A minibinder against a Malassezia enoyl reductase domain-containing protein

The binder covers a mixed surface on its target, an enoyl reductase (ER) domain-containing protein from Malassezia: a helix bearing aromatic side chains, beside loops that offer both charged and nonpolar groups. All structures and binding outcomes here are computed predictions, not measurements.

The target sequence: MSTQLPPKMNALIVEGLGKLAFKQTETPKLDDHSVILRVHDNALNPTDWKHLDFFGKVGTTLGSDFVGTIVAKGAKAGTDIQVGDRVAGLVHGGWEVGRGAFAEYIKTYPESLTRAPPSLKDEDLAGIGVGGYTAYFGLFHPMHLELPAPPADLRGLGPIDQSKKLLVWSGATSVGQFVIQFARAAGIHVIATASPKNHAFLKELGAAETYDYSDAATPDRISAAHPDLTHAFDTFSEKGSQESCARALSKTQPSKLVMILPVDKDLTTVNNKVQSSFFLLDAIHGKAIALFGRSFSQEDAESYYKFLLNFTKNDIFTHLLGAGLVKPNRPSLQKGGLDSIPEGLDLLRKGQVSGKKLIYAIQ

The starting binder, 83 residues long: MEEEYQKIFNEFFEKGEFEEAFLTLKEFFFHGYLIGKNLIDKLSDYFSPETVEKAKEKLHKITMGLAEIANELRDEEIEKAKQ

Computed backbone of the complex, before any changes:
């Protein structure tokens, strides 16, 4: 018995820079290597409004994060994902017609997908895509921090190796919460910054130490307390945080800083031992890209793609979530559905969302 | 003379270099936006939060306008090549 998809669906379509329309569009067509899923929930990310405002390609569907159920599968899509599977992940909305997440149906590929653990609800899983994948790539990929990843079959949190230290700047962000928990699962001593009201929460997530990022002395206090600190993840990458991370890192040993936005000044003027990189989310599916005078080579893209395959096909995130070793961001289920998402994007654009992941129920 | 321009443009367009050039220009504007935002944030040592946020809103609007101009120039060149 074949599943019938409607010929048209509701979606959020880009109609110009900063211009988004709720309207009917053609339901994506399956190809031999793809799957189609019915969207249950979407989560919002800053990249959604940034892409809309500065890069939005007319006719494309916007959106990144989703949770849903597989309803169709191509003949060559492999055996890892089956019709009826509940899945979460991300797509790169705004680049290709019919490929964005803010829609009733999504066409994507099995290598993009995290299988949903049965113990977690849709609203808990809708936001794991951008935040979770960014955290995992930044921590463990050879182009970035290259820290040792936790075992794929980890059953419980082991002891902290005090010789492995990581600074997480702005640990309460969506990405930051995943970074702390992945790093703790890997046995890393995590030093996190956040506003004081969040310090107890971050320690619950696995931070060994917390500092107030609003205290101008914080980078120097961290450096004095941890002169051997050689790894930092800047999960905010704005308002001087890149410089603050560079100041906190060792000035005598080679050190690594991964960021989520391009470098905003010459960090060698602050710390000439720091090697910085930024994680380019748009590249995780293995396409070469040039960005800001730096080429992301085909070899780099293939390295990202192999890393993605290991992460998804071996159920690494599914296991950590299902075992309770990594917890999703706190959902904030919004009123309304797909047509209410633009209002949530405005809240993000204005910086009016704190400590929550905005979730919209679609189906 | 116009026919030679149209042939050169069509070759450039068919190789994808034309589209890539305009994407690169928009990426340049976006990087400038990020740098400008961070510089405006340093003004928070001297100005009210309201003033800083208004400046960032204006920077955001200017950057969108630059991206729109890039799109308009792209569309105009495509129309010229069709004529």
């Amino acid at each position: 018995m074949s599943t019938q998809l409607p010929p048209k669906m509701n979606a959020l379509i880009v109609e110009g820079l900063g211009k988004l329309a709720f309207k009917q569009t053609e339901t994506p067509k399956l190809d031999d290597h793809s799957v189609i899923l019915r969207v249950h929930d979407n989560a919002l990310n800053p990249t959604d409004w940034k892409h809309l405002d500065f890069f939005g390609k007319v006719g494309t569907t916007l959106g990144s994060d989703f949770v849903g159920t597989i309803v169709a599968k191509g003949a060559k899509a492999g055996t890892d994902i089956q019709v009826g599977d509940r899945v979460a992940g991300l797509v790169h909305g705004g680049w290709e017609v019919g490929r964005g997440a803010f829609a009733e149906y999504i066409k994507t590929y099995p290598e993009s997908l995290t299988r949903a653990p049965p113990s977690l609800k849709d609203e808990d899983l809708a936001g794991i895509g951008v935040g979770g994948y960014t955290a995992y790539f930044g921590l463990f990929h050879p182009m970035h921090l290259e820290l040792p990843a936790p075992p794929a079959d980890l059953r419980g949190l082991g002891p902290i190796d005090q010789s492995k230290k990581l600074l997480v700047w702005s640990g309460a962000t969506s990405v930051g919460q995943f970074v702390i928990q992945f790093a703790r699962a890997a046995g890393i001593h995590v030093i996190a910054t956040a506003s004081p009201k969040n310090h107890a929460f971050l320690k619950e997530l696995g931070a060994a130490e917390t500092y107030d990022y609003s205290d101008a002395a914080t980078p120097d206090r961290i450096s004095a307390a941890h002169p051997d600190l050689t790894h930092a993840f800047d999960t905010f990458s704005e308002k001087g945080s890149q410089e603050s991370c560079a100041r906190a890192l060792s000035k005598t040993q080679p050190s690594k800083l991964v960021m989520i936005l391009p470098v905003d000044k010459d960090l060698t003027t602050v710390n000439n031992k720091v090697q910085s990189s930024f994680f380019l989310l748009d590249a995780i599916h293995g396409k070469a890209i040039a960005l800001f005078g730096r080429s992301f080579s085909q070899e780099d893209a293939e390295s990202y793609y192999k890393f993605l395959l290991n992460f998804t096909k071996n159920d690494i995130f599914t296991h950590l979530l299902g075992a309770g070793l990594v917890k999703p961001n706190r959902p904030s289920l919004q009123k309304g559905g797909l047509d209410s998402i633009p209002e949530g994007l405005d809240l993000l654009r204005k910086g009016q969302v704190s400590g929550k992941k905005l979730i919209y129920a679609i189906q | 003379m116009e026919e030679e321009y149209q042939k050169i443009f069509n070759e450039f367009f068919e190789k994808g270099e034309f589209e890539e050039a305009f994407l690169t220009l928009k990426e340049f504007f976006f990087h400038g936006y990020l740098i400008g935002k961070n510089l405006i944030d340093k003004l928070s040592d001297y100005f009210s939060p309201e003033t800083v946020e208004k400046a960032k809103e204006k920077l955001h609007k200017i950057t969108m306008g630059l991206a729109e101009i890039a799109n308009e120039l792209r569309d105009e060149e495509i129309e010229k090549a069709k004529q």

The binder's second helix makes most of the initial contacts, from target Phe54 and Phe55 to Glu238 and Asp264, while its third helix lies against target Asp53 and Phe54. Each round alters the template, meaning the best design so far.

Round 1 changes binder histidine 31 to aspartate. The histidine, on the second helix, only grazes target Pro262, Val263 and Phe292. In the prediction, the variant seems to bind far more strongly, and it becomes the template. Asp31 rests on Pro262, and the binder's first helix joins the interface, with Tyr5 against target Phe292 and Gly293, and Ile8 against Gly293. These added contacts may explain the gain.

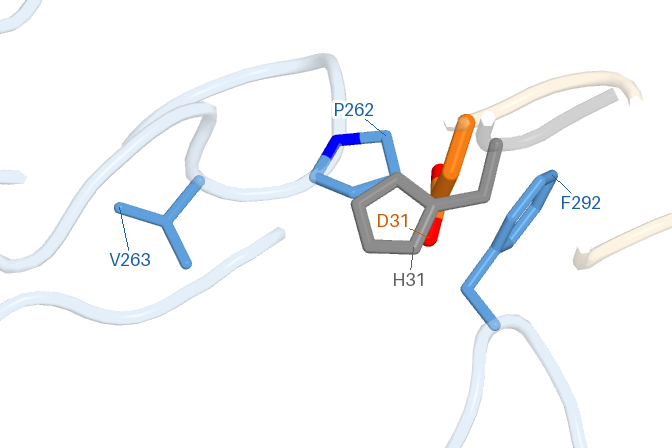
Histidine 31 to aspartate, with the old side chain gray, the new one orange, and target Pro262, Val263 and Phe292 blue. Here and below, any dashes link polar atoms that lie close in one sampled model; the text follows the consensus of the predictions, so the two can differ.

Round 2 changes glutamate 27 to glutamine and alanine 67 to methionine. Glu27 touches target Phe55, Leu291 and Phe292 and hydrogen-bonds to the Phe292 backbone; Ala67, on the third helix, scarcely reaches target Leu17 and Phe54. Engineered into the template, the pair tightens predicted binding, and both are kept. Gln27 bonds to the backbones of target Ala290 and Phe292, and Met67 lies on Phe54. An amide may suit exposed backbone, and methionine may fill a gap, but their contributions cannot be separated.

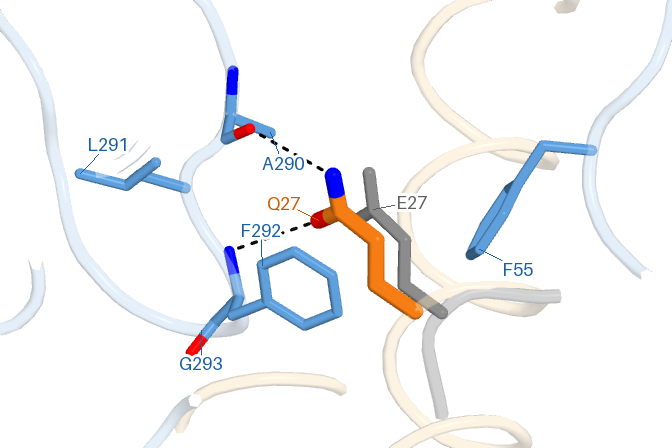
Glutamate 27 to glutamine, beside target Phe55, Ala290, Leu291 and Phe292.

Round 3 changes lysine 26 to isoleucine and methionine 67 to serine. The old residues lean on target Phe55 and Phe54, respectively. Think of this as a large downgrade to predicted binding; the template stands. The variant cannot be placed reliably, so its contacts are unknown. Shortening both side chains plausibly uncovers the aromatic patch.

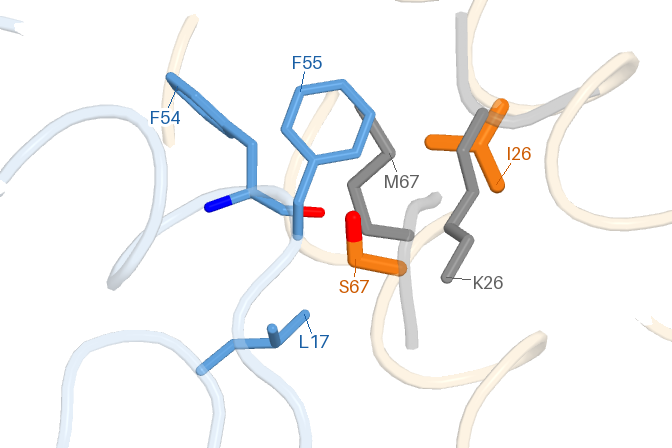
Lysine 26 to isoleucine and methionine 67 to serine, overlaid on the template's pose near target Leu17, Phe54 and Phe55.

Round 4 changes aspartate 31 back to histidine and methionine 64 to glutamine. Asp31 touches target Pro262, and Met64 touches target Leu17, Asp53 and Phe54. The modelled variant seems to bind more strongly, and both changes carry forward. His31 keeps the Pro262 contact and hydrogen-bonds to the target backbone at Val263, while Gln64 stays on Phe54 and bonds to the Asp53 backbone. Either new bond could contribute. Notice that histidine now engages a loop it originally only brushed.

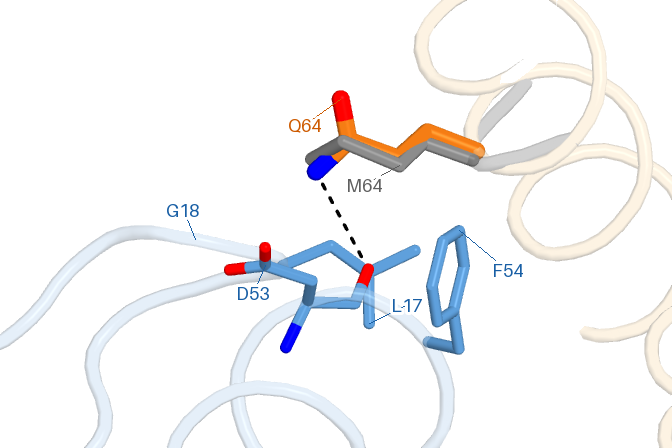
Methionine 64 to glutamine, with target Leu17, Asp53 and Phe54.

Round 5 changes lysine 26 to tryptophan and asparagine 38 to arginine. Lys26 lies on target Phe55; Asn38 hydrogen-bonds to target Asp264 and the backbone of Lys239. Built into the template, the pair greatly loosens computed binding and is dropped. Trp26 still meets Phe55, but binder Gln27 loses that ring. Arg38 forms a salt bridge with Asp264 and touches target Lys265, giving up the backbone bond. The salt bridge apparently cannot offset what the pair disturbs.

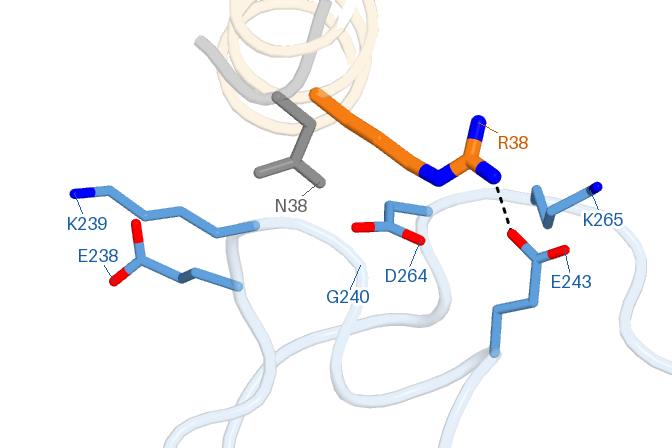
Asparagine 38 to arginine, among target Lys239, Asp264 and Lys265.

Round 6 changes tyrosine 5 to leucine and histidine 31 to phenylalanine. Tyr5 contacts target Phe292 and Gly293 and bonds to the Phe292 backbone; His31 holds target Pro262 and Val263. Count this as a large predicted downgrade, leaving the template as it is. Leu5 finds no lasting contact, and binder Glu4 and Ile8 lose theirs. Phe31 lies along target Pro262 to Asp264 but cannot hydrogen-bond. Removing both backbone bonds is a likely cause.

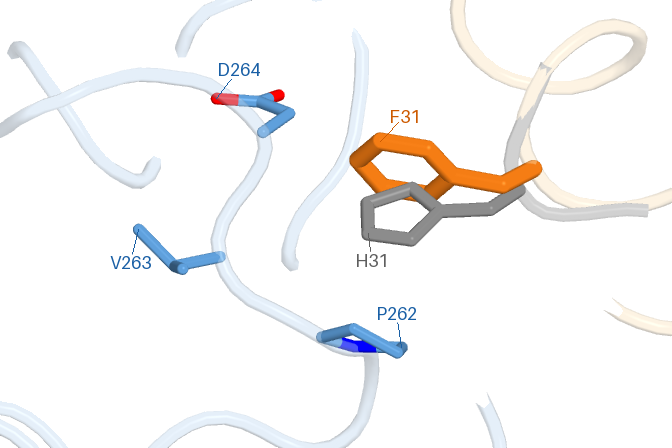
Histidine 31 to phenylalanine, against target Pro262, Val263 and Asp264.

Round 7 changes histidine 31 to glutamine and alanine 70 to valine. His31 meets target Pro262 and Val263, whereas Ala70 has no consistent partner on the target. The variant seems to bind far less strongly in the model and is set aside. Gln31 keeps the Val263 bond but leaves Pro262, and binder Glu4 and Tyr5 lose contacts. The hydrogen bond alone may be insufficient, although Val70, still off the interface, could act indirectly.

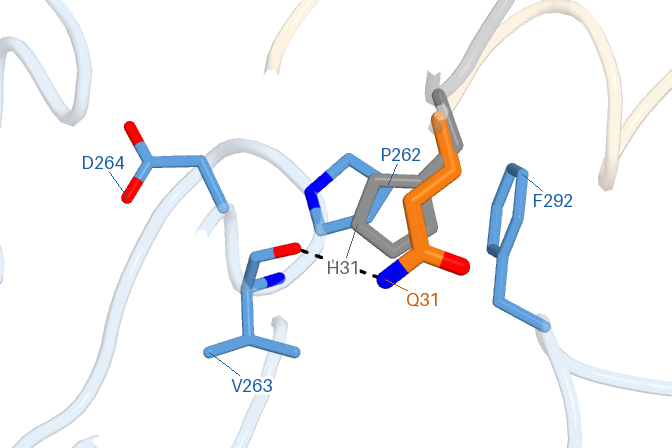
Histidine 31 to glutamine, near target Pro262, Val263, Asp264 and Phe292.

Round 8 changes lysine 26 to histidine and phenylalanine 30 to lysine. Lys26 touches target Phe55, and Phe30 nestles among target Phe54, Phe55 and Phe292. Introduced together, the changes sharply loosen predicted binding, and neither stays. His26 retains Phe55, while Lys30 reaches Phe55 and Phe292 but not Phe54. A charge among these rings is probably costly, though His26 may share the blame.

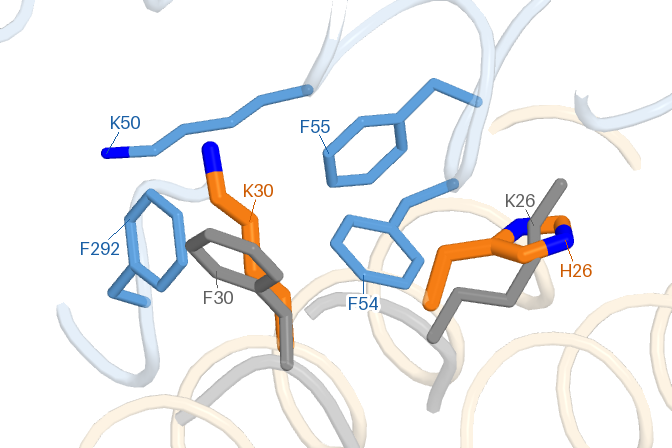
Lysine 26 to histidine and phenylalanine 30 to lysine, with target Lys50, Phe54, Phe55 and Phe292.

Round 9 changes phenylalanine 30 to isoleucine and histidine 31 to tryptophan. Phe30 sits in that same aromatic cluster, and His31 on target Pro262 and Val263. Think of the pair as a large downgrade to modelled binding; it is discarded. No dependable arrangement of the complex emerges, so contacts cannot explain the result.

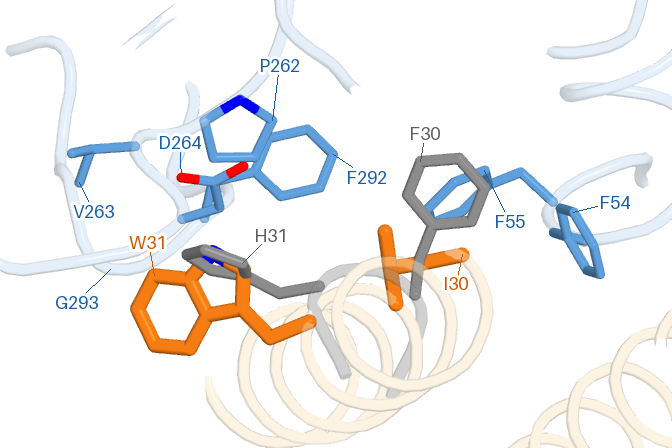
Phenylalanine 30 to isoleucine and histidine 31 to tryptophan, near target Phe54, Phe55, Pro262 and Phe292.

Round 10 changes isoleucine 8 to methionine. Ile8 rests on target Gly293 and Arg294. By prediction, the variant seems to bind about as strongly as the template, which is retained. Met8 keeps both contacts and adds target Ala290, while binder Gln27 trades its contact with target Leu291 for a bond to the Ala290 backbone. Either nonpolar side chain appears adequate.

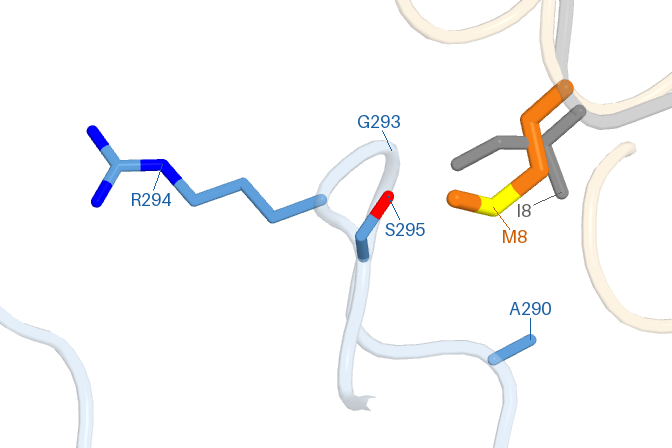
Isoleucine 8 to methionine, beside target Ala290, Gly293 and Arg294.

Round 11 changes tyrosine 33 to leucine and glutamate 68 to isoleucine. Tyr33 lies on target Phe54, and Glu68 just brushes target Leu17. Engineered into the template, the pair roughly preserves predicted binding and is not adopted. Each new residue touches the target much as the old one does, which may explain the tie, although binder Asn38 and Asp41 let go of target Lys239.

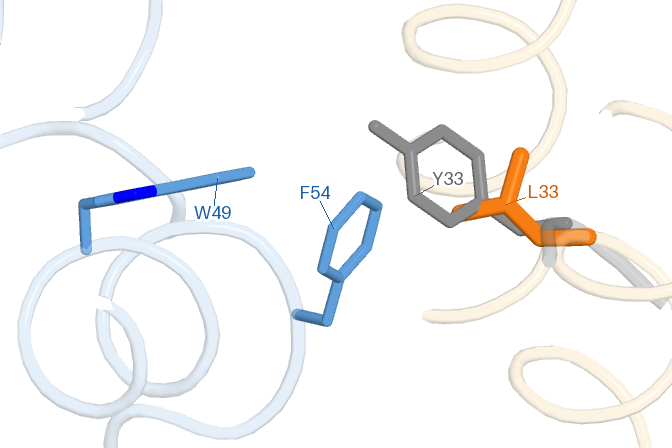
Tyrosine 33 to leucine, with target Trp49 and Phe54.

Round 12 changes tyrosine 33 to leucine alone, again replacing the ring that meets target Phe54. Regard it as neutral for computed binding; the template keeps tyrosine. Leu33 still covers Phe54, suggesting that nonpolar contact suffices here. Binder Asn38 again loses its bond to target Lys239 without a net penalty, so that loss alone is unlikely to explain round 5.

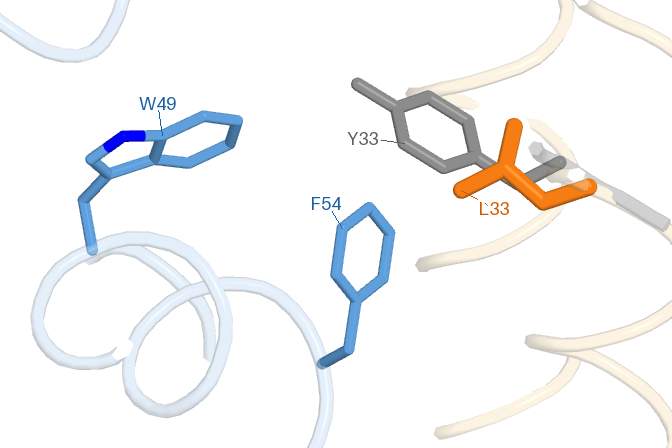
Tyrosine 33 to leucine as a single change, beside target Trp49 and Phe54.

Round 13 changes aspartate 41 to glutamate. Asp41 sits against target Lys239. The modelled variant seems to bind about as strongly, so the template is unchanged. Glu41 touches the same lysine, whose flexibility probably accommodates either acid.

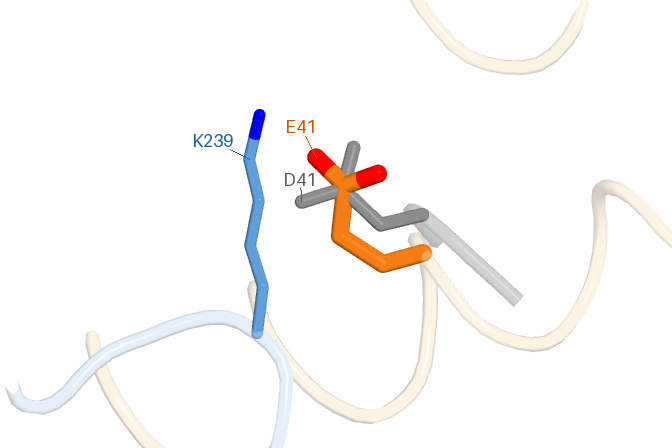
Aspartate 41 to glutamate, next to target Lys239.

Round 14 changes phenylalanine 12 to glutamate. Phe12, on the first helix, contacts target Ala290. Placed in the template, the change greatly loosens predicted binding and is rejected. Glu12 makes no stable contact with the target, the binder shifts, and its Glu4 and Tyr5 lose target Gly293 and Phe292, respectively. This single change suggests that the ring helps seat the first helix.

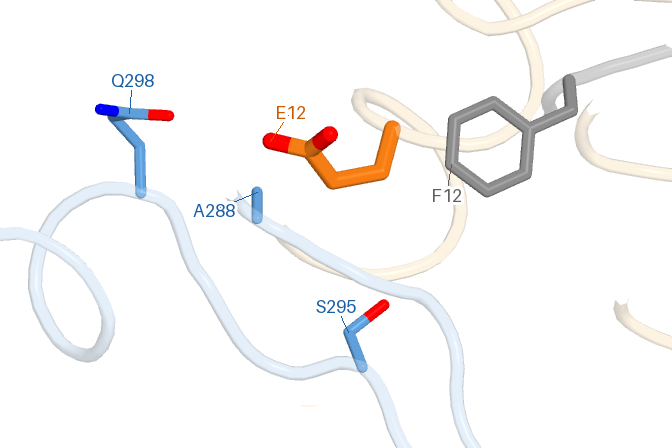
Phenylalanine 12 to glutamate, with the template overlaid on the variant's pose near target Ala288, Ser295 and Gln298.

Round 15 changes histidine 31 to tyrosine and isoleucine 35 to leucine. His31 engages target Pro262 and Val263, and Ile35 touches target Asp264. Think of this as a large downgrade to expected binding; neither change is kept. Tyr31 retains Pro262 and the Val263 bond and also reaches target Phe292, while Leu35 stays on Asp264. However, binder Tyr5 loses Phe292 and Glu4 loses target Gly293. The larger ring may compete with the first helix, though an effect of Leu35 cannot be excluded.

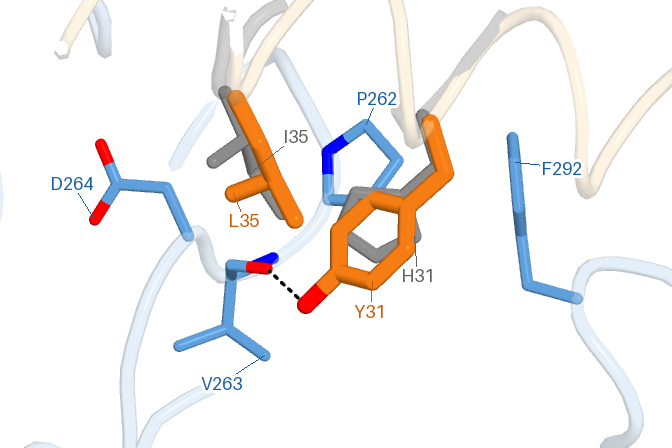
Histidine 31 to tyrosine and isoleucine 35 to leucine, with target Pro262, Val263, Asp264 and Phe292.

The best design is the template from round 4, predicted to bind far better than the start. It carries Gln27, Gln64 and Met67, with histidine restored at position 31.

Its sequence: MEEEYQKIFNEFFEKGEFEEAFLTLKQFFFHGYLIGKNLIDKLSDYFSPETVEKAKEKLHKITQGLMEIANELRDEEIEKAKQ

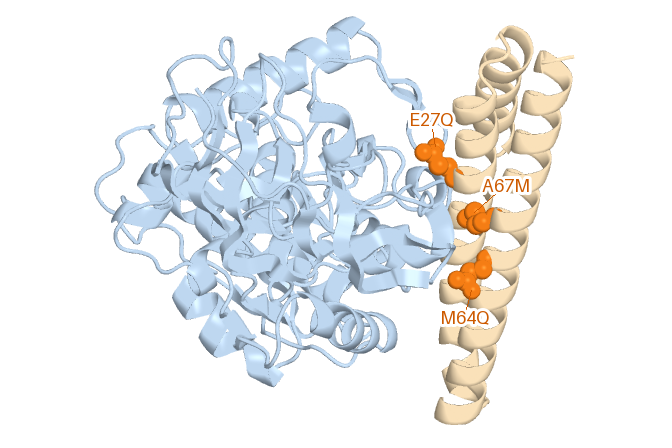
The whole complex, with the target pale blue, the binder pale orange, and side chains that differ from the start as orange spheres.

The predictions favor a binder that covers the target's Phe54, Phe55 and Phe292, with binder Phe30 in the middle and the long side chains of Lys26 and Met67 alongside. They also favor polar groups that bond to target backbone, as binder Tyr5, Gln27, His31 and Gln64 do, though this evidence comes from paired changes. Binder Phe12 appears to steady the first helix, while Lys37 and Asn38 meet the target's acidic Glu238 and Asp264. There is latitude for methionine at binder position 8, leucine at 33 and glutamate at 41.

The predictions disfavor trading the rings at binder positions 12 and 30 for charges. Every variant that replaces Lys26, or puts glutamine or a larger aromatic at 31, also fares much worse, always in the company of a second change. Finally, watch the whole interface: a residue can keep its own hydrogen bond while the first helix loses contacts elsewhere.